# Swapping side chains in an antibody against an HPt domain

The starting design was an antibody Fv, modelled against the helices of an HPt domain-containing protein from Oceanococcus atlanticus.

Target: MAQFGEALPNKLAEIRKLHCAQANPADEALQAYYTAVHRLAGSAGSYGFRPVSEAARVLDRYLSDVIAGEKTYTPAQAEALLQDLAQSIDTRNTSPEG

Starting design: VH: QVQLQQPGTDLVKPGASVKLSCKASGYTFIYYEIHWVKQRPGQGLEWIGNILPLLDDINQNEKFKNKATLTVDKSSSTAYMHLSSLTSEDSAVYYCAIWKITGIYWGQGTTLTVSS VL: DIVMTQSQKFMSTSVGDRVSVTCKASQNIVYDLAWYQQKPGQSPKALIYSASNRISGVPDRFTGSGSGTDFTLTISDVQSEDLTEYFCEQDFGGSTTFGGGTKLEIK

Numbering runs sequentially along the heavy chain (HC) and light chain (LC); residues without either label are the target's. Every structure and every change in binding here was predicted, not measured.

HC Glu33 and HC Asp57 formed salt bridges with target Arg39, as LC Asp32 did with target Arg57 and Arg61. Nearby, HC Tyr32 hydrogen-bonded to Glu28, and HC Leu54 rested against Leu18. A script chose the swaps, each trial building on the running best.

## Trial 1: LC Tyr31Asn/Phe92Ser

Against the target, LC Tyr31Asn/Phe92Ser was predicted to perform on par with the running best. LC Asn31 only grazed Arg61, where the tyrosine had rested. LC Ser92 gave up the ring's contact with Arg57 but kept the backbone hydrogen bond. Both rings seemed dispensable here.

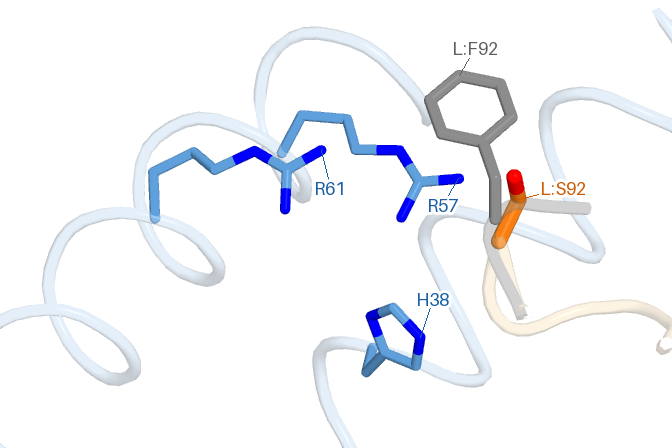
LC Phe92Ser near target His38, Arg57 and Arg61, with the old side chain gray, the new one orange and target residues blue. These views use one predicted model apiece and draw its polar contacts as dashes; some don't hold up in repeat predictions, and the text doesn't count them.

## Trial 2: LC Phe92Tyr

With LC Phe92Tyr in place, the binder matched the running best in predicted binding. Tyrosine lay against Arg57 and kept the backbone hydrogen bond, just as phenylalanine had. Its hydroxyl found no partner.

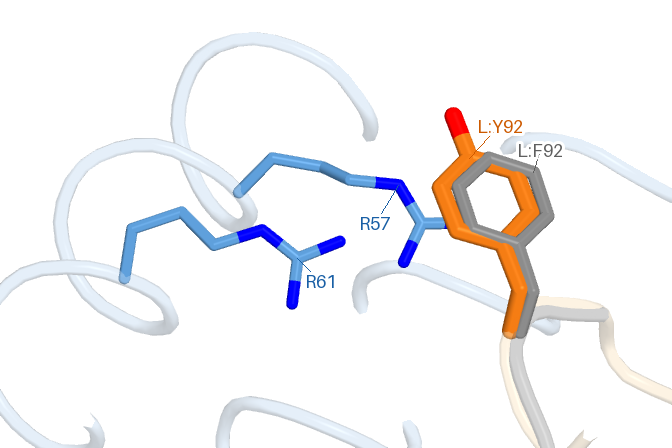
LC Phe92Tyr beside target Arg57 and Arg61.

## Trial 3: LC Tyr31Asp/Gly94Asp

When LC Tyr31Asp/Gly94Asp went in, predicted affinity held. LC Asp31 replaced ring contact with a salt bridge to Arg61, while LC Asp94 traded a backbone hydrogen bond to Ser46 for contact with Ser43 and Ser46. Arg39 gained a salt bridge to LC Asp91 but lost HC hydrogen bonds, so the changes may have cancelled.

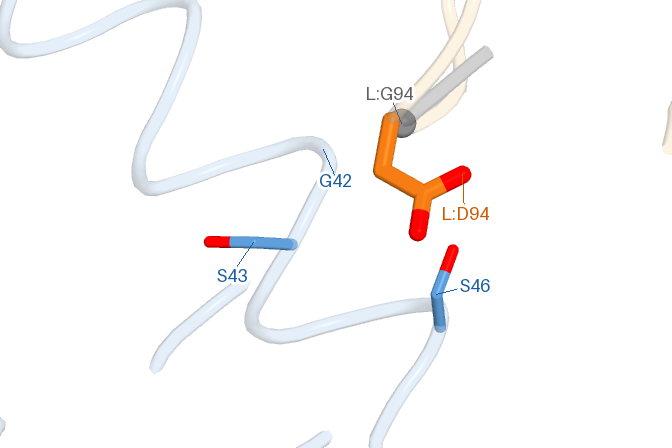
LC Gly94Asp near target Gly42, Ser43 and Ser46.

## Trial 4: HC Ile101Arg

For HC Ile101Arg, the prediction was a neutral change. Isoleucine had touched Gln31 and Ile67, with a backbone hydrogen bond to Gln31. The longer arginine instead hydrogen-bonded to the backbones of Ile67 and Ala68, apparently an even exchange.

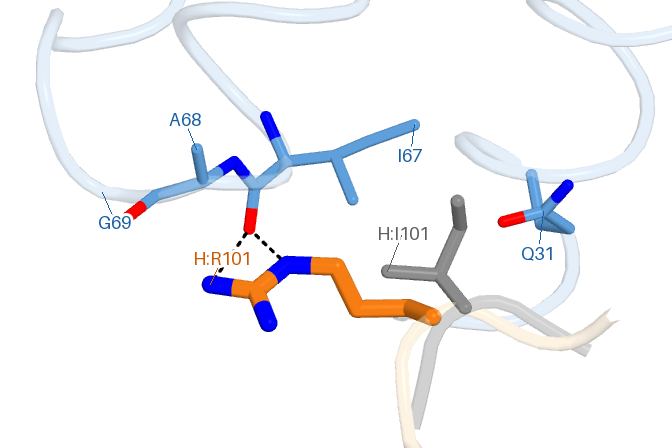
HC Ile101Arg with target Gln31, Ile67 and Ala68.

## Trial 5: HC Leu52Gly

The HC Leu52Gly variant was computed to perform worse than the running best. Leucine had nestled against Thr35 and Arg39; glycine reached neither. Arg39 also lost its bonds to HC Asn50 and HC Asp57, though it gained LC Asp91. Removing the side chain probably left a gap or loosened the loop.

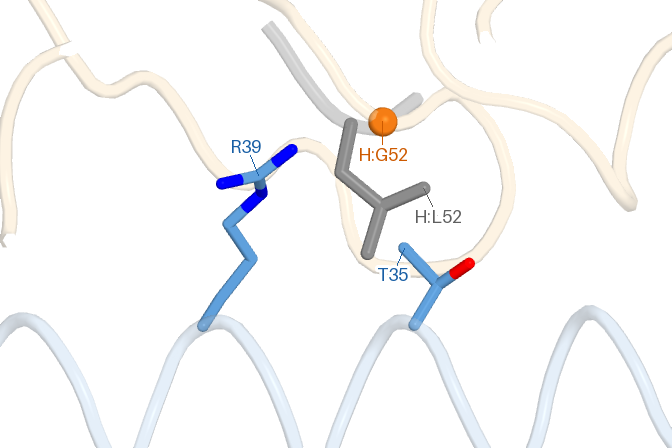
HC Leu52Gly beside target Thr35 and Arg39.

## Trial 6: HC Glu33Ile with LC Gly94His

With HC Glu33Ile and LC Gly94His, the modelled binder underperformed the running best by a wide margin. HC Ile33 still touched Thr35 and Arg39 but could not form the salt bridge. LC His94 added a hydrogen bond to Ser43 and contact with Tyr47. The missing charge was the likelier culprit, though neither swap was tried alone.

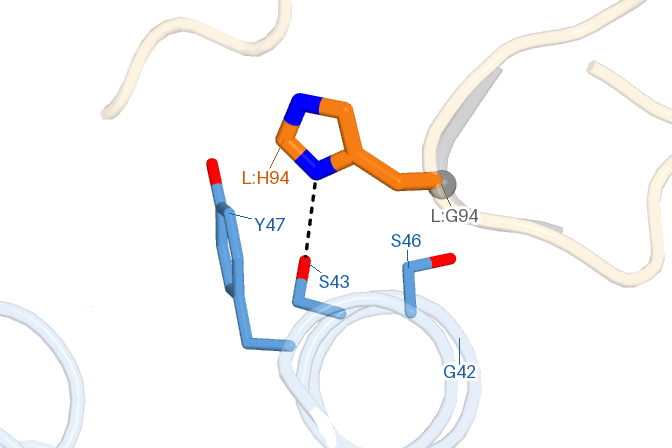
LC Gly94His among target Ser43, Ser46 and Tyr47.

## Trial 7: HC Tyr31Arg/Ile101Glu

When HC Tyr31Arg/Ile101Glu went in, predicted affinity fell sharply. The original side chains had covered Ala32, Gln31 and Ile67, but the variant could not be placed reliably, so contacts offered no explanation. Repulsion between HC Glu101 and target Asp27 or Glu28 was only a possibility.

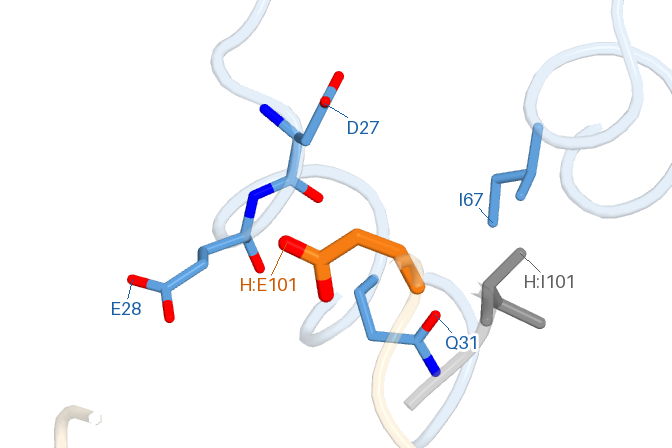
HC Ile101Glu, laid onto the earlier design's pose, near target Asp27, Glu28, Gln31 and Ile67.

## Trial 8: HC Asp57Thr/Ile101Arg with LC Phe92Tyr/Thr96Phe

For HC Asp57Thr/Ile101Arg with LC Phe92Tyr/Thr96Phe, the prediction was an improvement, making this the running best. HC Thr57 gave up the salt bridge to Arg39, while LC Phe96 reached that arginine as threonine had not; aromatic rings suit its flat, charged tip. HC Arg101 kept the backbone bond to Gln31, lay along Tyr34 and Ile67, and hydrogen-bonded to Ser64. HC Trp99 also settled against Thr35 and His38.

LC Tyr92 kept the old contacts with Arg57. It and HC Arg101 had each been neutral alone, so the gain presumably needed the other swaps or the combination.

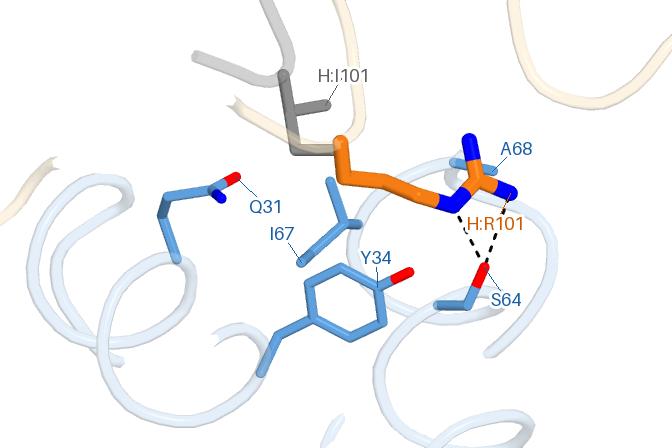
HC Ile101Arg with target Gln31, Tyr34, Ser64 and Ile67.

## Trial 9: HC Arg101Leu

The HC Arg101Leu variant was predicted to perform worse than the running best. Leucine still touched Tyr34, Ser64 and Ile67, but the hydrogen bonds to Gln31 and Ser64 disappeared. In this background, the site seemed to reward polar bonding as well as bulk.

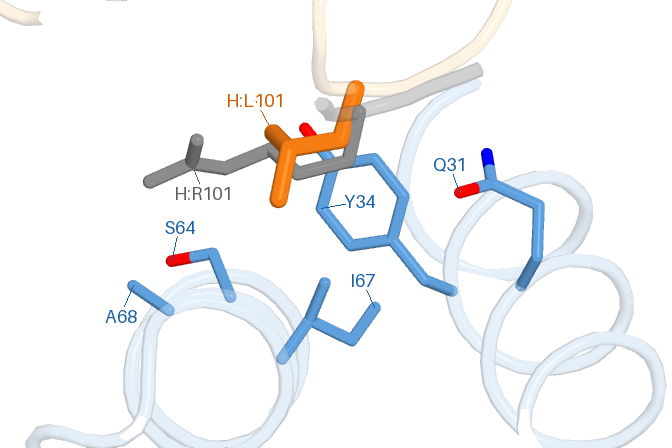
HC Arg101Leu beside target Gln31, Tyr34, Ser64 and Ile67.

## Trial 10: HC Thr102Ile with LC Gly93Leu

With HC Thr102Ile and LC Gly93Leu, the binder fell far below the running best in predicted binding. HC position 102 stayed off the target. LC Leu93 pressed against Gly42, which glycine had only brushed, while LC Tyr92 lost its backbone bond to Arg57 and LC Asp32 its salt bridge to Arg61. Leucine may have crowded the helix, though either swap could have distorted its loop.

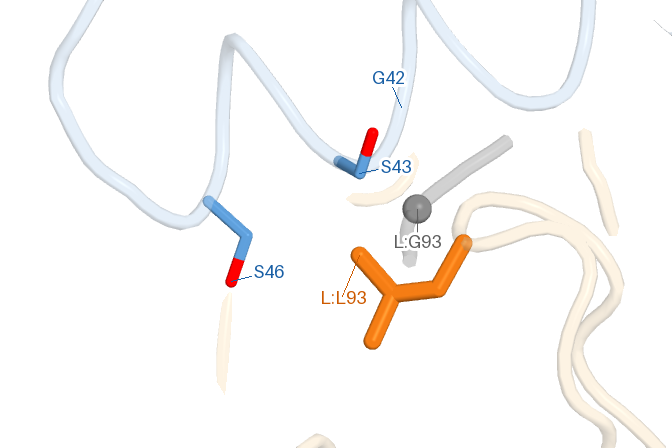
LC Gly93Leu near target Gly42, Ser43 and Ser46.

## Trial 11: HC Leu54Val

When HC Leu54Val went in, predicted affinity rose, and the variant became the running best. Valine kept the contact with Leu18, and neighbouring HC Leu55 now reached it too. The shorter side chain probably let both fit around this hydrophobic spot.

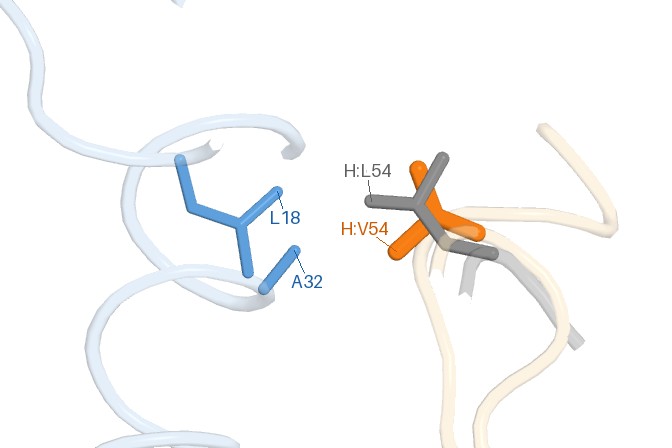
HC Leu54Val near target Leu18 and Ala32.

## Trial 12: HC Tyr27Gly/Lys100Ser with LC Tyr31Trp/Asp91Glu

For HC Tyr27Gly/Lys100Ser with LC Tyr31Trp/Asp91Glu, the prediction was a setback. Both HC positions remained marginal to the interface, but HC Tyr32 lost its snug fit against Glu28 and Gln31. LC Trp31 only skimmed Arg61, where tyrosine had rested, and LC Glu91 lacked aspartate's backbone hydrogen bond to His38. No single swap could be blamed.

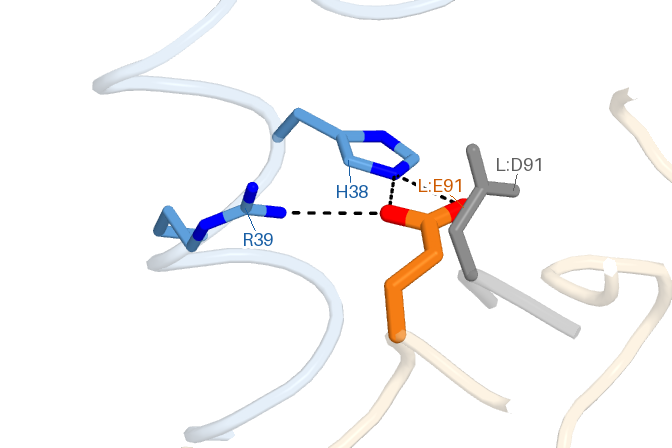
LC Asp91Glu beside target His38 and Arg39.

## Trial 13: LC Val30Ser

The LC Val30Ser variant was computed to perform on par with the running best, which was kept. Valine had by now only grazed Arg61, and serine made no lasting contact. The salt bridge from LC Asp32 to Arg61 also went, suggesting that this edge contributed little.

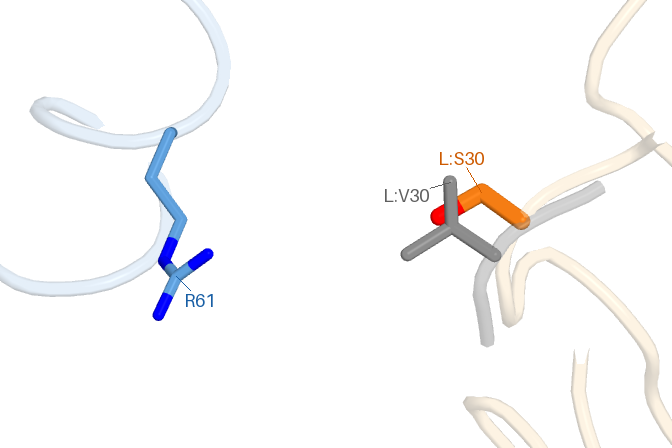
LC Val30Ser near target Arg61.

## Trial 14: HC Ile104Phe with LC Gly94Thr

With HC Ile104Phe and LC Gly94Thr, the modelled binder outperformed the running best and replaced it. LC Thr94 exchanged glycine's backbone bonds to Gly42 and Ser46 for contact with Arg39, which HC Trp99 now touched too. HC Arg101 lost its hydrogen bonds to Ser64. Enclosing Arg39 may have helped, but an indirect effect of HC Phe104, off the target like the isoleucine before it, remained possible.

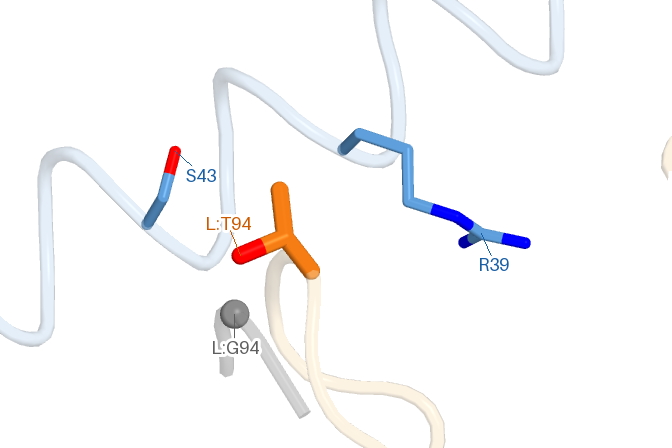
LC Gly94Thr near target Arg39 and Ser43, with the old binder laid onto the new pose.

## Trial 15: HC Tyr32His with LC Thr94Trp

When HC Tyr32His and LC Thr94Trp went in, predicted affinity fell. HC His32 still touched Glu28 but lost tyrosine's hydrogen bond to it and the contact with Gln31. Bulky LC Trp94 lay against Ser43 instead of Arg39, and LC Tyr92 left Gly42 and Gly45. Either swap could have been responsible.

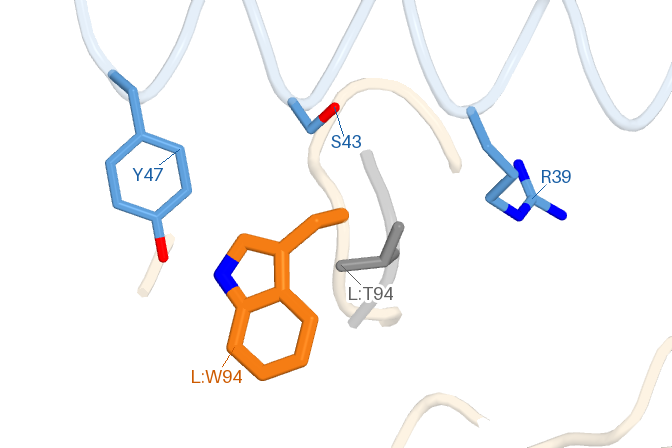
LC Thr94Trp among target Arg39, Ser43 and Tyr47.

## Trial 16: HC Tyr31Arg/Tyr32Gln

For HC Tyr31Arg/Tyr32Gln, the prediction was a setback. HC Arg31 preserved the contacts with Glu28, Ala29 and Ala32, whereas HC Gln32 lost the hydrogen bond to Glu28 and scarcely reached Gln31. That pointed toward HC position 32, without isolating it.

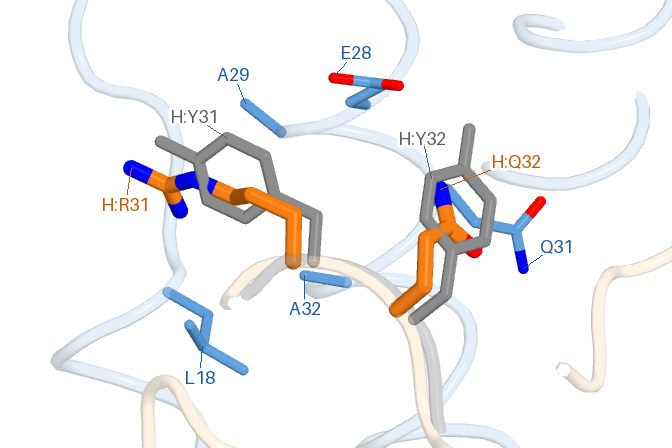
HC Tyr31Arg/Tyr32Gln near target Glu28, Ala29, Gln31 and Ala32.

## What this target wants

The overall best came from trial 14 and carried HC Leu54Val/Asp57Thr/Ile101Arg/Ile104Phe with LC Phe92Tyr/Gly94Thr/Thr96Phe. Its predicted binding was far better than the start's, with a confidently modelled interface.

Final design: VH: QVQLQQPGTDLVKPGASVKLSCKASGYTFIYYEIHWVKQRPGQGLEWIGNILPVLDTINQNEKFKNKATLTVDKSSSTAYMHLSSLTSEDSAVYYCAIWKRTGFYWGQGTTLTVSS VL: DIVMTQSQKFMSTSVGDRVSVTCKASQNIVYDLAWYQQKPGQSPKALIYSASNRISGVPDRFTGSGSGTDFTLTISDVQSEDLTEYFCEQDYGTSFTFGGGTKLEIK

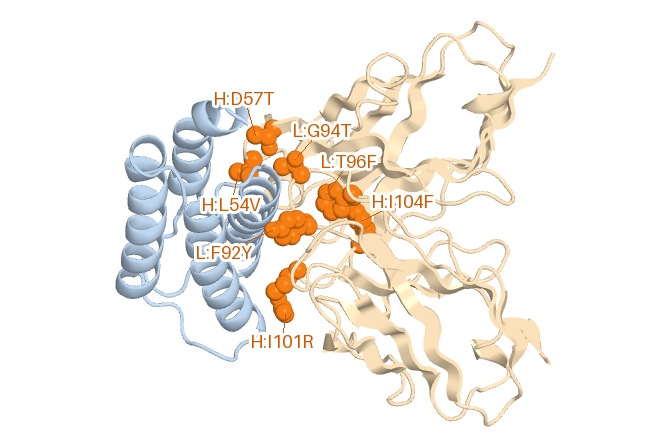
The whole final complex, with the target pale blue, the binder pale orange and side chains that differ from the start as orange spheres.

The predictions favored surrounding target Arg39 with an acid at HC 33, aromatics at HC 99 and LC 96, and a compact threonine at LC 94. They favored hydrophobic HC Val54 and HC Leu55 against Leu18, and a long, hydrogen-bonding arginine at HC 101 beside Gln31, Tyr34 and Ile67. The best design also kept HC Tyr32 bonded to Glu28, LC Asp91 to His38 and LC Asp32 to Arg57, whereas contacts with Arg61 appeared optional.

Single swaps argued against glycine at HC 52 and leucine at HC 101. More tentatively, since these came in combinations, the predictions favored avoiding loss of the HC 33 charge or the HC 32 tyrosine, an acid at HC 101, and bulky side chains at LC 93 or LC 94.